# Substitutions in a nanobody against a bacterial MarR family protein

A lone tryptophan sits in a loop near the N-terminus of the target, a bacterial MarR family protein. That loop and a nearby helical patch form the site this nanobody addresses. All structures and binding effects described here are model predictions, and experiments might show something different.

Target sequence: MPSNERHWTFLTNHGHALVCISRDPDVRIRDIAELVGITERAAQSIVADLVEAGYVNRQRIGRRNRYEVNHDRPLRHELEADSRVGELLKVLQV

Starting nanobody: EVQLLESGGGEVQPGGSLRLSCAASGFSDSPNLMSWYRQAPGKQREWVSTITLSGRAFYAESVKGRFTISRDNAKNTLYLQMSSLRAEDTAVYYCAAINYEYGGEYYYNYWGQGTLVTVKP

Predicted complex (target, then binder):
């Protein structure tokens, strides 16, 4: 049956953006914004955070960016510290 | 009342094609995302494809190049053109829709009841 109730998410917008990038290394900022349900400015800021912290490598190819996810990087929060990005993505079937 | 109603399922030979439709009603505006999922007997439901409001399409690796998702926002209808069908594509196919709230932290989701696709040996 369809749900009429508001749901919350387990992942932050950063986590959802990482999933988007893992699924499509050529994804555009506008696409991330639409997929996650955030503004383009927020998506730009989130992608910049991921790149600066070393979770995502960004390479310019022509007019577009191409991304690579660093699967071996540990998650950031103390509650998550023993897990790596690749393990998270595997659980999410990415 | 929001409703998603799938149609177009049926039996098909390997290598064949089918077109699925999902009619969405009761929405005030077009949903942010529309997706197809599928569930084979004895397996977990799996994501097949998603299309955004602006028409950007994304696919699971197992269906890339064989399936094409599209949507008609004026009619709130979602489509899945399936070709080169294989036995492993046999499943109940579900239409899903998502509307976001509060910058992506909250969402409403909606599911159809499914349409059966059988690819016979």
């Amino acid at each position: 049956m369809p749900s009429n109730e508001r749901h919350w998410t387990f992942l932050t917008n950063h986590g959802h953006a990482l999933v988007c990038i893992s699924r499509d290394p050529d994804v555009r900022i506008r696409d991330i914004a639409e997929l996650v349900g955030i503004t383009e400015r927020a998506a730009q800021s989130i992608v910049a955070d991921l790149v600066e912290a070393g979770y995502v490598n960004r390479q310019r190819i022509g007019r577009r960016n191409r991304y690579e996810v660093n699967h071996d990087r540990p998650l950031r929060h103390e509650l998550e510290a023993d897990s790596r990005v690749g393990e998270l993505l595997k659980v999410l079937q990415v | 009342e929001v409703q998603l109603l799938e149609s177009g399922g049926g039996e098909v030979q390997p290598g064949g094609s089918l077109r699925l439709s999902c009619a969405a009603s009761g929405f005030s505006d077009s949903p942010n995302l529309m997706s197809w999922y599928r569930q084979a007997p004895g397996k977990q439901r799996e994501w097949v494809s998603t299309i955004t409001l602006s028409g950007r399409a994304f696919y699971a690796e197992s269906v890339k190049g064989r399936f094409t998702i599209s949507r008609d926002n004026a009619k709130n209808t979602l489509y899945l053109q399936m070709s080169s069908l294989r036995a492993e594509d046999t499943a109940v196919y579900y239409c899903a829709a998502i509307n976001y709230e509060y910058g992506g932290e909250y969402y409403y989701n909606y599911w159809g009841q499914g349409t059966l696709v059988t690819v016979k040996p």

Numbering is sequential along each chain and follows no antibody scheme. In the starting model, the binder's CDR2 faces target Asp24, Asp31, Glu34 and Leu35, while CDR3 runs along target Asn4 to Thr9 and reaches Asn13 and Gly37. Each round modifies the current lead, the best design so far, and is compared with it.

## Round 1: Leu33→Thr and Tyr100→Val

With Leu33→Thr and Tyr100→Val, the nanobody is expected to be a weaker binder. Originally, Leu33 in CDR1 rests against target Leu35, while Tyr100 in CDR3 hydrogen-bonds to that residue's backbone and covers target Leu35 to Gly37. The variant cannot be placed reliably on the target, so its contacts offer no explanation. The starting design stays.

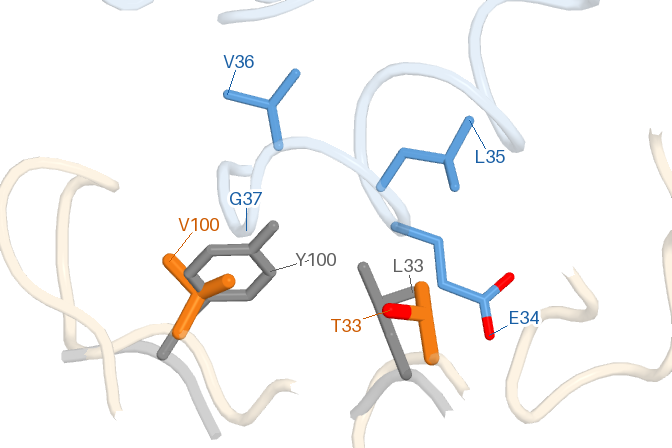
Tyr100→Val and Leu33→Thr beside target Glu34 to Gly37, with old side chains gray, new ones orange and target residues blue. In every panel, a dashed line is a polar contact in that particular model; the description keeps to bonds found in a majority of the models.

## Round 2: Tyr100→Ile and Tyr108→Ser

Tyr100→Ile with Tyr108→Ser underperforms in silico and is dropped. Isoleucine still meets target Val36 and Gly37 but loses the packing and hydrogen bond at Leu35. Further along CDR3, serine only grazes the loop where Tyr108 lay against target Asn4 to Arg6. Binder Asn109 also loses its hydrogen bond to target His7. Any of these losses could contribute.

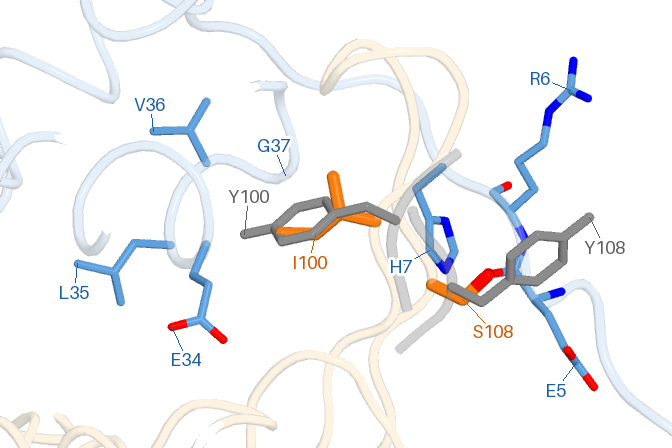
Tyr100→Ile and Tyr108→Ser with target Glu5 to His7 and Glu34 to Gly37.

## Round 3: Leu53→Arg and Asn109→Gln

Predicted binding is about the same after Leu53→Arg and Asn109→Gln, and neither is kept. CDR2 position 53 hardly reaches target Glu34 with either side chain. In CDR3, the longer glutamine gives up Asn109's hydrogen bond to target His7, suggesting that this bond is dispensable.

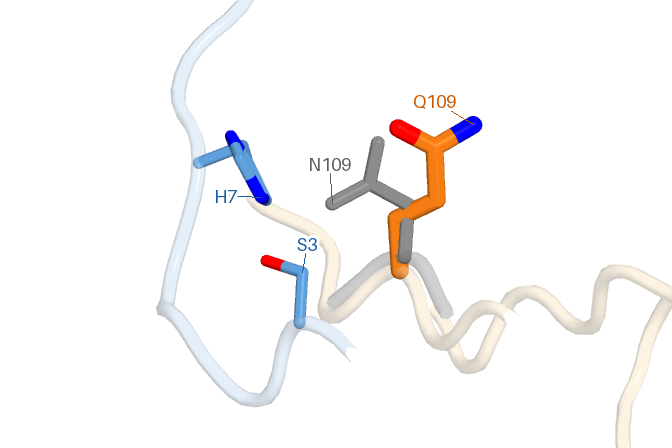
Asn109→Gln near target Ser3 and His7.

## Round 4: Gly103→Trp and Tyr107→Asn

Together, Gly103→Trp and Tyr107→Asn are predicted to diminish binding. Binder Gly103 makes a backbone hydrogen bond to target Asn13, and Tyr107 pairs its backbone with target His7 while lying against His7 to Thr9. Both replacements merely brush the target, and binder Arg56 loses its salt bridge to target Asp24. CDR3 probably sits less snugly, and the pair is discarded.

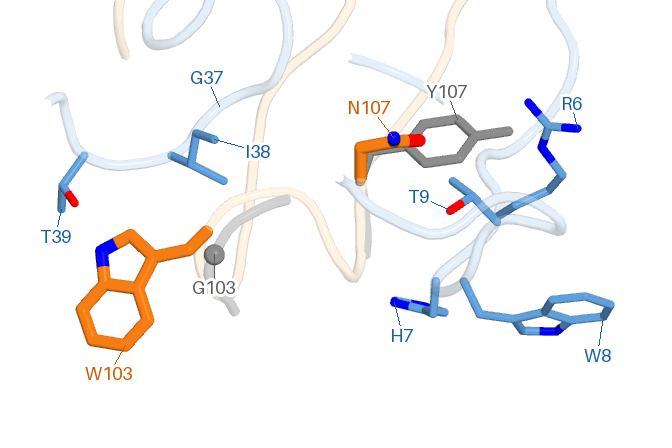
Tyr107→Asn and Gly103→Trp with target Arg6 to Thr9 and Gly37 to Thr39.

## Round 5: Leu33→Ile and Tyr106→Asp

Combining Leu33→Ile with Tyr106→Asp is expected to hurt, so the current lead stands. Isoleucine preserves the contact with target Leu35. In CDR3, aspartate gains a salt bridge to target Arg6 but abandons tyrosine's contact with Trp8. The new charge pair may not repay the lost aromatic packing, though bonds to target Asp24 and His7 also disappear elsewhere.

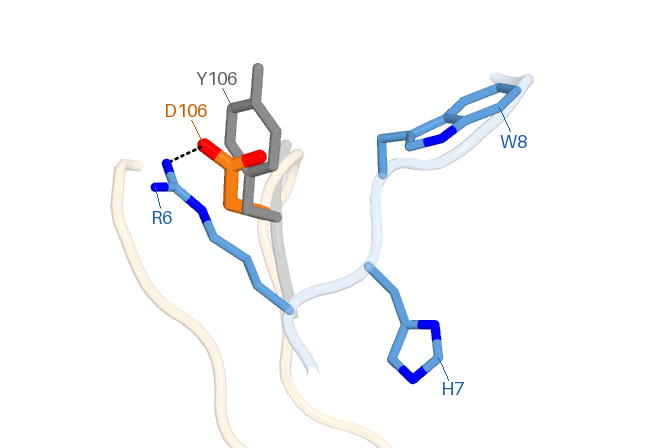
Tyr106→Asp beside target Arg6, His7 and Trp8.

## Round 6: Arg56→Tyr and Tyr108→Thr

Arg56→Tyr with Tyr108→Thr outperforms in silico and becomes the current lead. In CDR2, Arg56 forms salt bridges with target Asp24 and Asp31 but lies near the like-charged target Arg28. Tyrosine hydrogen-bonds to target Asp24 and spreads across Asp24, Val27, Asp31 and Leu35, plausibly suiting this partly hydrophobic patch while removing repulsion.

Thr108 retains only target Asn4 from tyrosine's packing partners, and binder Phe58 gains contact with target Arg23. The two substitutions' contributions cannot be separated.

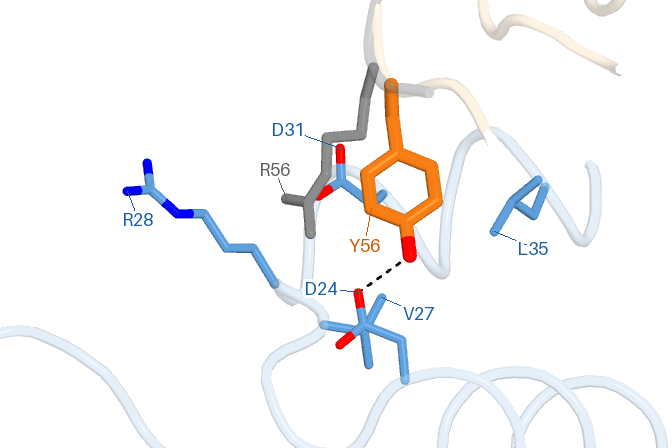
Arg56→Tyr among target Asp24, Val27, Arg28, Asp31 and Leu35.

## Round 7: Ser54→Glu and Glu101→Tyr

Ser54→Glu and Glu101→Tyr are expected to give a much weaker binder and are rejected. Ser54 in CDR2 hydrogen-bonds to target Glu34 through both backbone and side chain. Glutamate keeps the backbone bond but puts a negative charge beside another, a likely penalty. In CDR3, Tyr101 finds no stable partner, whereas Glu101 rests against target Arg6.

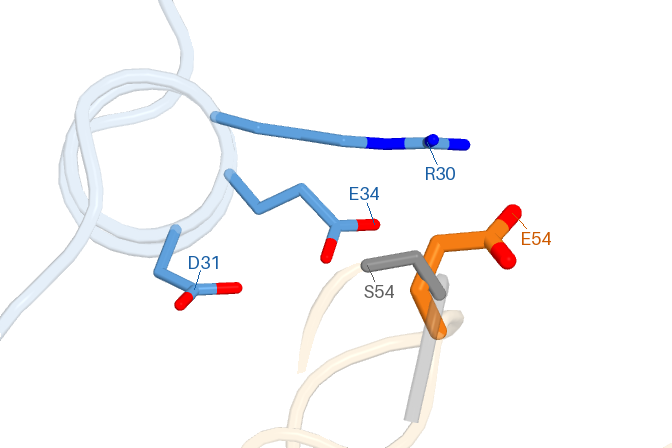
Ser54→Glu facing target Arg30, Asp31 and Glu34.

## Round 8: Phe58→Gln and Tyr102→Pro

The pairing of Phe58→Gln and Tyr102→Pro is predicted to boost binding, and both are carried forward. Gln58 in CDR2 stays against target Arg23 but gives up Leu35, and binder Thr108 and Tyr110 lose their packing against target Asn4. Neither residue at position 102 holds a lasting contact. The contacts do not explain the gain, although proline might stiffen CDR3 in a useful shape.

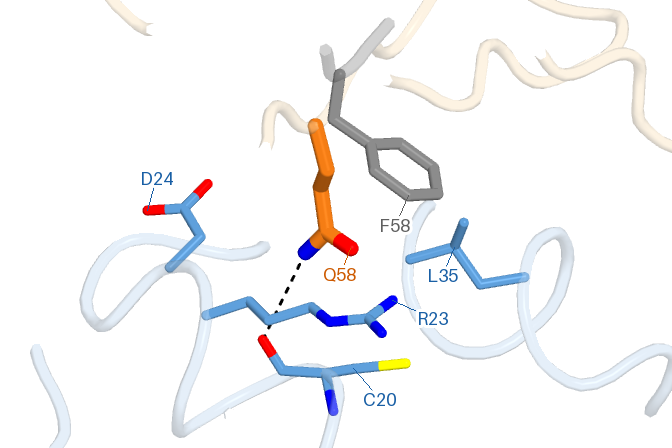
Phe58→Gln with target Cys20, Arg23, Asp24 and Leu35.

## Round 9: Leu53→Glu and Glu105→Gly

The variant carrying Leu53→Glu and Glu105→Gly underperforms in silico and is set aside. Gly105 retains the backbone pairing with target Thr9, but neighboring binder Gly104 loses its bond to target Gly37, perhaps because CDR3 becomes more flexible. Position 53 remains at the margin of the interface, although it now brings negative charge near target Glu34.

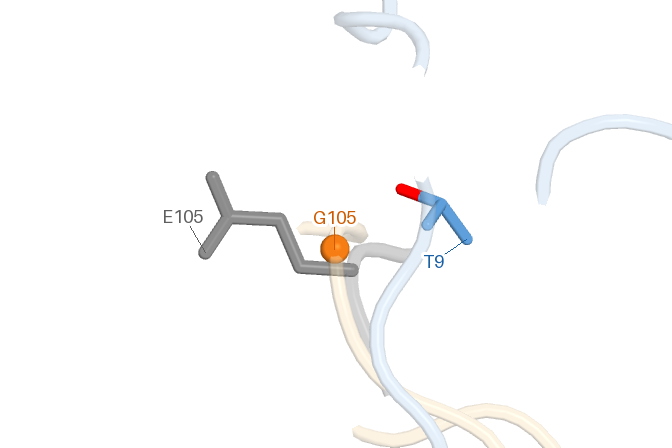
Glu105→Gly next to target Thr9.

## Round 10: Leu33→Val and Glu101→Ala

Leu33→Val and Glu101→Ala together are expected to hurt, and neither is kept. The shorter valine scarcely reaches target Leu35. Alanine loses the packing and salt bridge that Glu101 makes with target Arg6 in the current lead. Both side chains appear too small to reach their partners well.

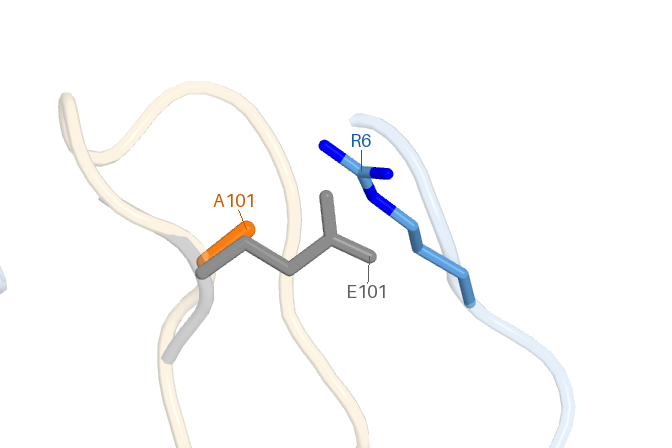
Glu101→Ala opposite target Arg6.

## Round 11: Glu101→Asp and Gly104→Gln

Introducing Glu101→Asp and Gly104→Gln is predicted to diminish binding, leaving the current lead in place. Aspartate keeps the salt bridge to target Arg6. However, binder positions 103, 104 and 105 lose their backbone bonds to target Asn13, Gly37 and Thr9, respectively. Glycine at 104 may permit a close approach or backbone shape that a side chain prevents.

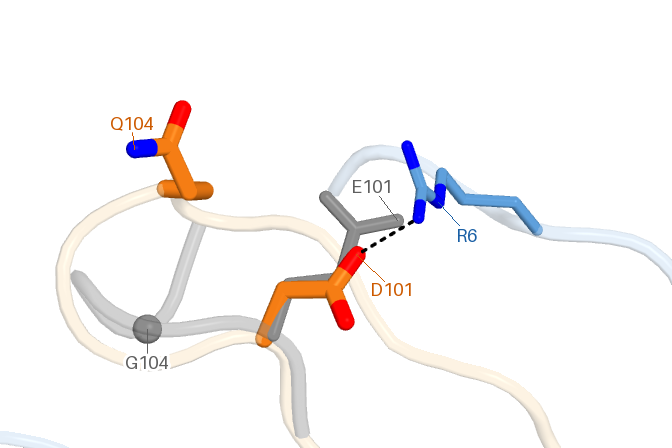
Gly104→Gln and Glu101→Asp with target Arg6, the old binder overlaid on the new pose.

## Round 12: Tyr100→Val and Glu105→Tyr

Tyr100→Val with Glu105→Tyr performs about the same in silico and is not adopted. Valine keeps only target Gly37 from tyrosine's contacts, a loss that new contacts elsewhere, including a backbone bond from binder Leu53 to target Glu34, may offset. Tyr105 maintains the backbone pairing with target Thr9, as glutamate and glycine do.

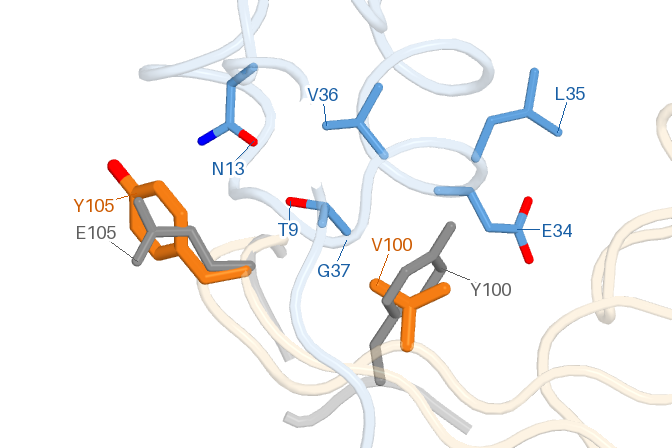
Tyr100→Val and Glu105→Tyr with target Thr9, Asn13 and Glu34 to Gly37.

## Round 13: Tyr100→Met and Gly104→Ile

After Tyr100→Met and Gly104→Ile, the design is expected to be a weaker binder and is dropped. Methionine covers target Val36 and Gly37 without bonding to Leu35. Ile104 loses the backbone bond to target Gly37, while the binder's links from Glu101 to target Arg6 and from Gly103 to target Asn13 also break. As in round 11, a side chain at 104 seems to unsettle the loop.

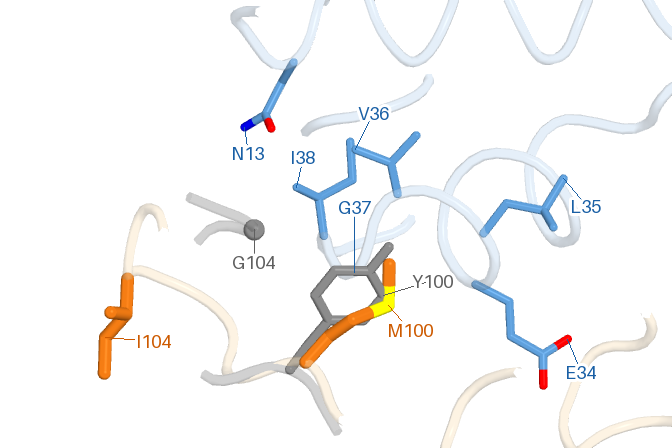
Tyr100→Met and Gly104→Ile near target Asn13 and Glu34 to Ile38.

## Round 14: Tyr56→Arg and Tyr106→Leu

Tyr56→Arg plus Tyr106→Leu is predicted to diminish binding sharply, so both tyrosines stay. Arginine restores the salt bridges to target Asp24 and Asp31, but again approaches Arg28 and forfeits packing against Val27 and Leu35. Leu106 touches target Trp8 but no longer Arg6. Read alongside rounds 5 and 6, this suggests that broad aromatic contact serves these positions better than salt bridges.

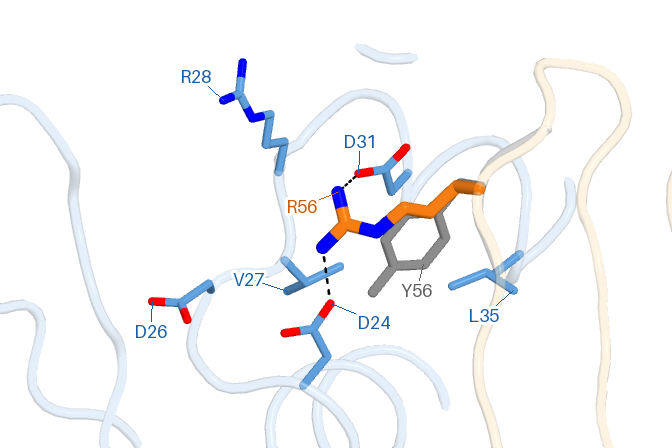
Tyr56→Arg among target Asp24, Val27, Arg28, Asp31 and Leu35.

## Round 15: Tyr100→His and Thr108→Asp

Tyr100→His and Thr108→Asp are expected to make little difference, and the current lead stands. Histidine, also a hydrogen-bond donor, preserves the bond to the backbone of target Leu35 and the packing against Val36 and Gly37. Position 108 only skims the target's N-terminal loop with either residue, so little is apparently at stake.

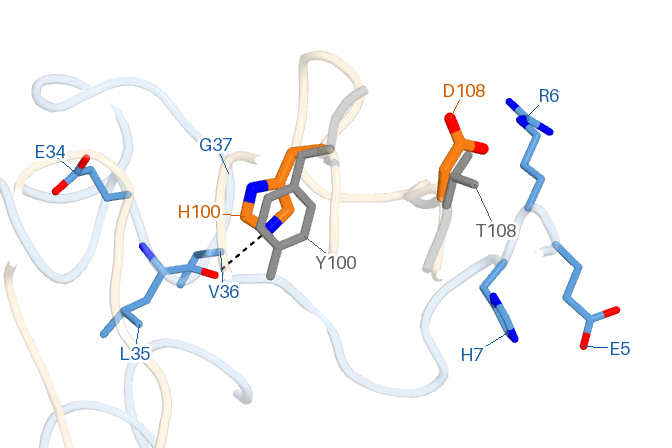
Tyr100→His and Thr108→Asp with target Glu5 to His7 and Glu34 to Gly37.

## Round 16: Tyr56→Phe and Gly103→Tyr

The combination of Tyr56→Phe and Gly103→Tyr underperforms in silico and is discarded. Lacking the hydroxyl, Phe56 loses the hydrogen bond to target Asp24, along with the Val27 contact. Tyr103 keeps the backbone bond to target Asn13. The contacts point toward the missing hydroxyl, though added bulk at 103 could also matter.

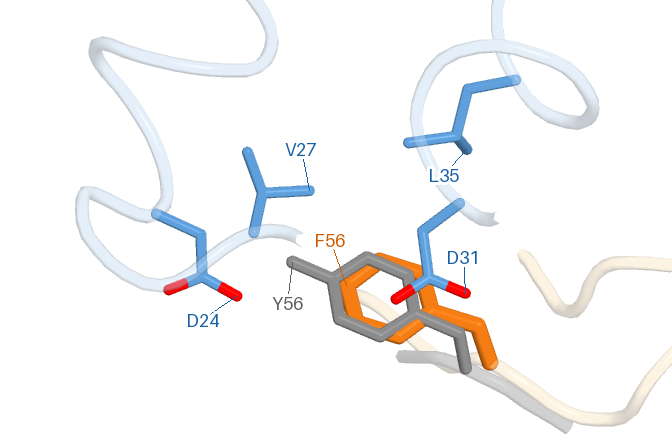
Tyr56→Phe beside target Asp24, Val27, Asp31 and Leu35.

## Round 17: Glu101→Asp and Tyr107→Phe

With Glu101→Asp and Tyr107→Phe, predicted binding is essentially unchanged, and neither is adopted. Aspartate retains both packing and the salt bridge at target Arg6. Phenylalanine loses contact with target Trp8 but keeps the backbone bond to His7 and lies against His7 and Thr9. Either acid at 101 and either ring at 107 seem adequate.

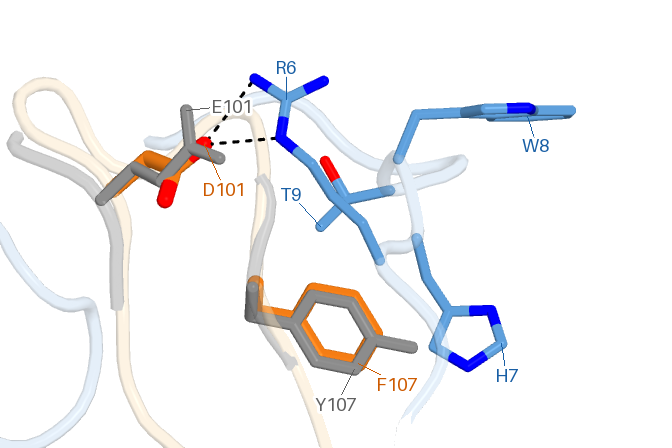
Tyr107→Phe and Glu101→Asp along target Arg6 to Thr9.

## Round 18: Tyr100→Ile and Asn109→Arg

Together, Tyr100→Ile and Asn109→Arg are expected to help, and both are kept. Isoleucine gives up target Leu35 but stays against Val36 and Gly37, while Arg109 makes only glancing contact with target Ser3 and His7. Binder Gly103 gains a backbone bond to target Gly37, which may reflect a better-seated CDR3. Because Tyr100→Ile is also part of the unfavorable pair in round 2, its value may depend on the surrounding sequence.

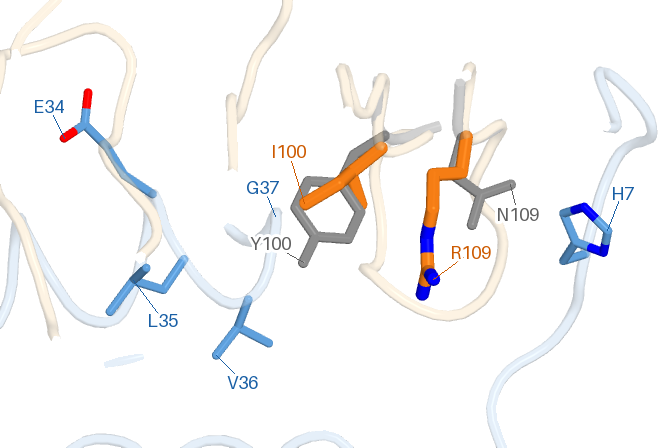
Tyr100→Ile and Asn109→Arg with target His7 and Glu34 to Gly37.

## The resulting design

The best design overall comes from round 18 and carries Arg56→Tyr, Phe58→Gln, Tyr100→Ile, Tyr102→Pro, Tyr108→Thr and Asn109→Arg. It is expected to be a much stronger binder than the starting nanobody, and its interface is modelled with confidence.

Final sequence: EVQLLESGGGEVQPGGSLRLSCAASGFSDSPNLMSWYRQAPGKQREWVSTITLSGYAQYAESVKGRFTISRDNAKNTLYLQMSSLRAEDTAVYYCAAINIEPGGEYYTRYWGQGTLVTVKP

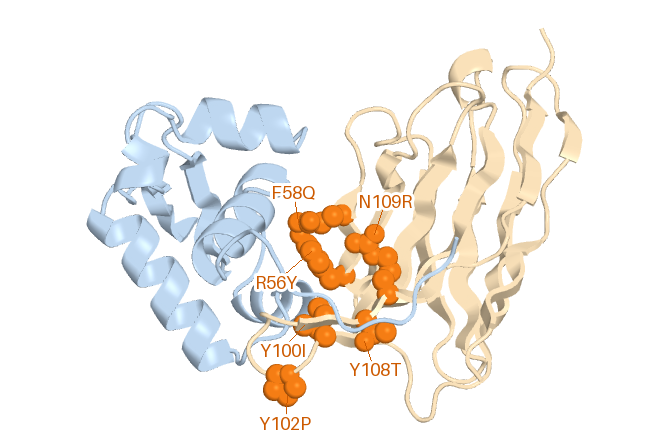
The final complex, with the target pale blue, the binder pale orange and side chains that differ from the start as orange spheres.

## What this target wants from a binder

Every round changes two residues, so preferences at single positions are inferences.

At the helical patch, the predictions favor tyrosine at binder position 56, bonding to target Asp24 while covering Val27, Asp31 and Leu35. The small hydroxyl side chains of binder Thr52 and Ser54 engage target Glu34, and binder Leu33 reaches target Leu35. Binder Trp47 and Gln58 rest against target Arg23, with the glutamine also bonding to the backbone of target Cys20.

In CDR3, they favor backbone hydrogen bonds to target His7, Thr9, Asn13 and Gly37, supported by glycines at binder positions 103 and 104. The preferred side chains are an acid at 101 for target Arg6, tyrosine at 106 for target Arg6 and Trp8, and an aromatic ring at 107. Position 100 accepts several residues, with isoleucine doing well in a loop that also carries Pro102, Thr108 and Arg109.

The predictions argue against acids beside target Glu34, arginine at binder position 56, shorter side chains at 33, bulk in place of the CDR3 glycines, and trading aromatic packing for a salt bridge.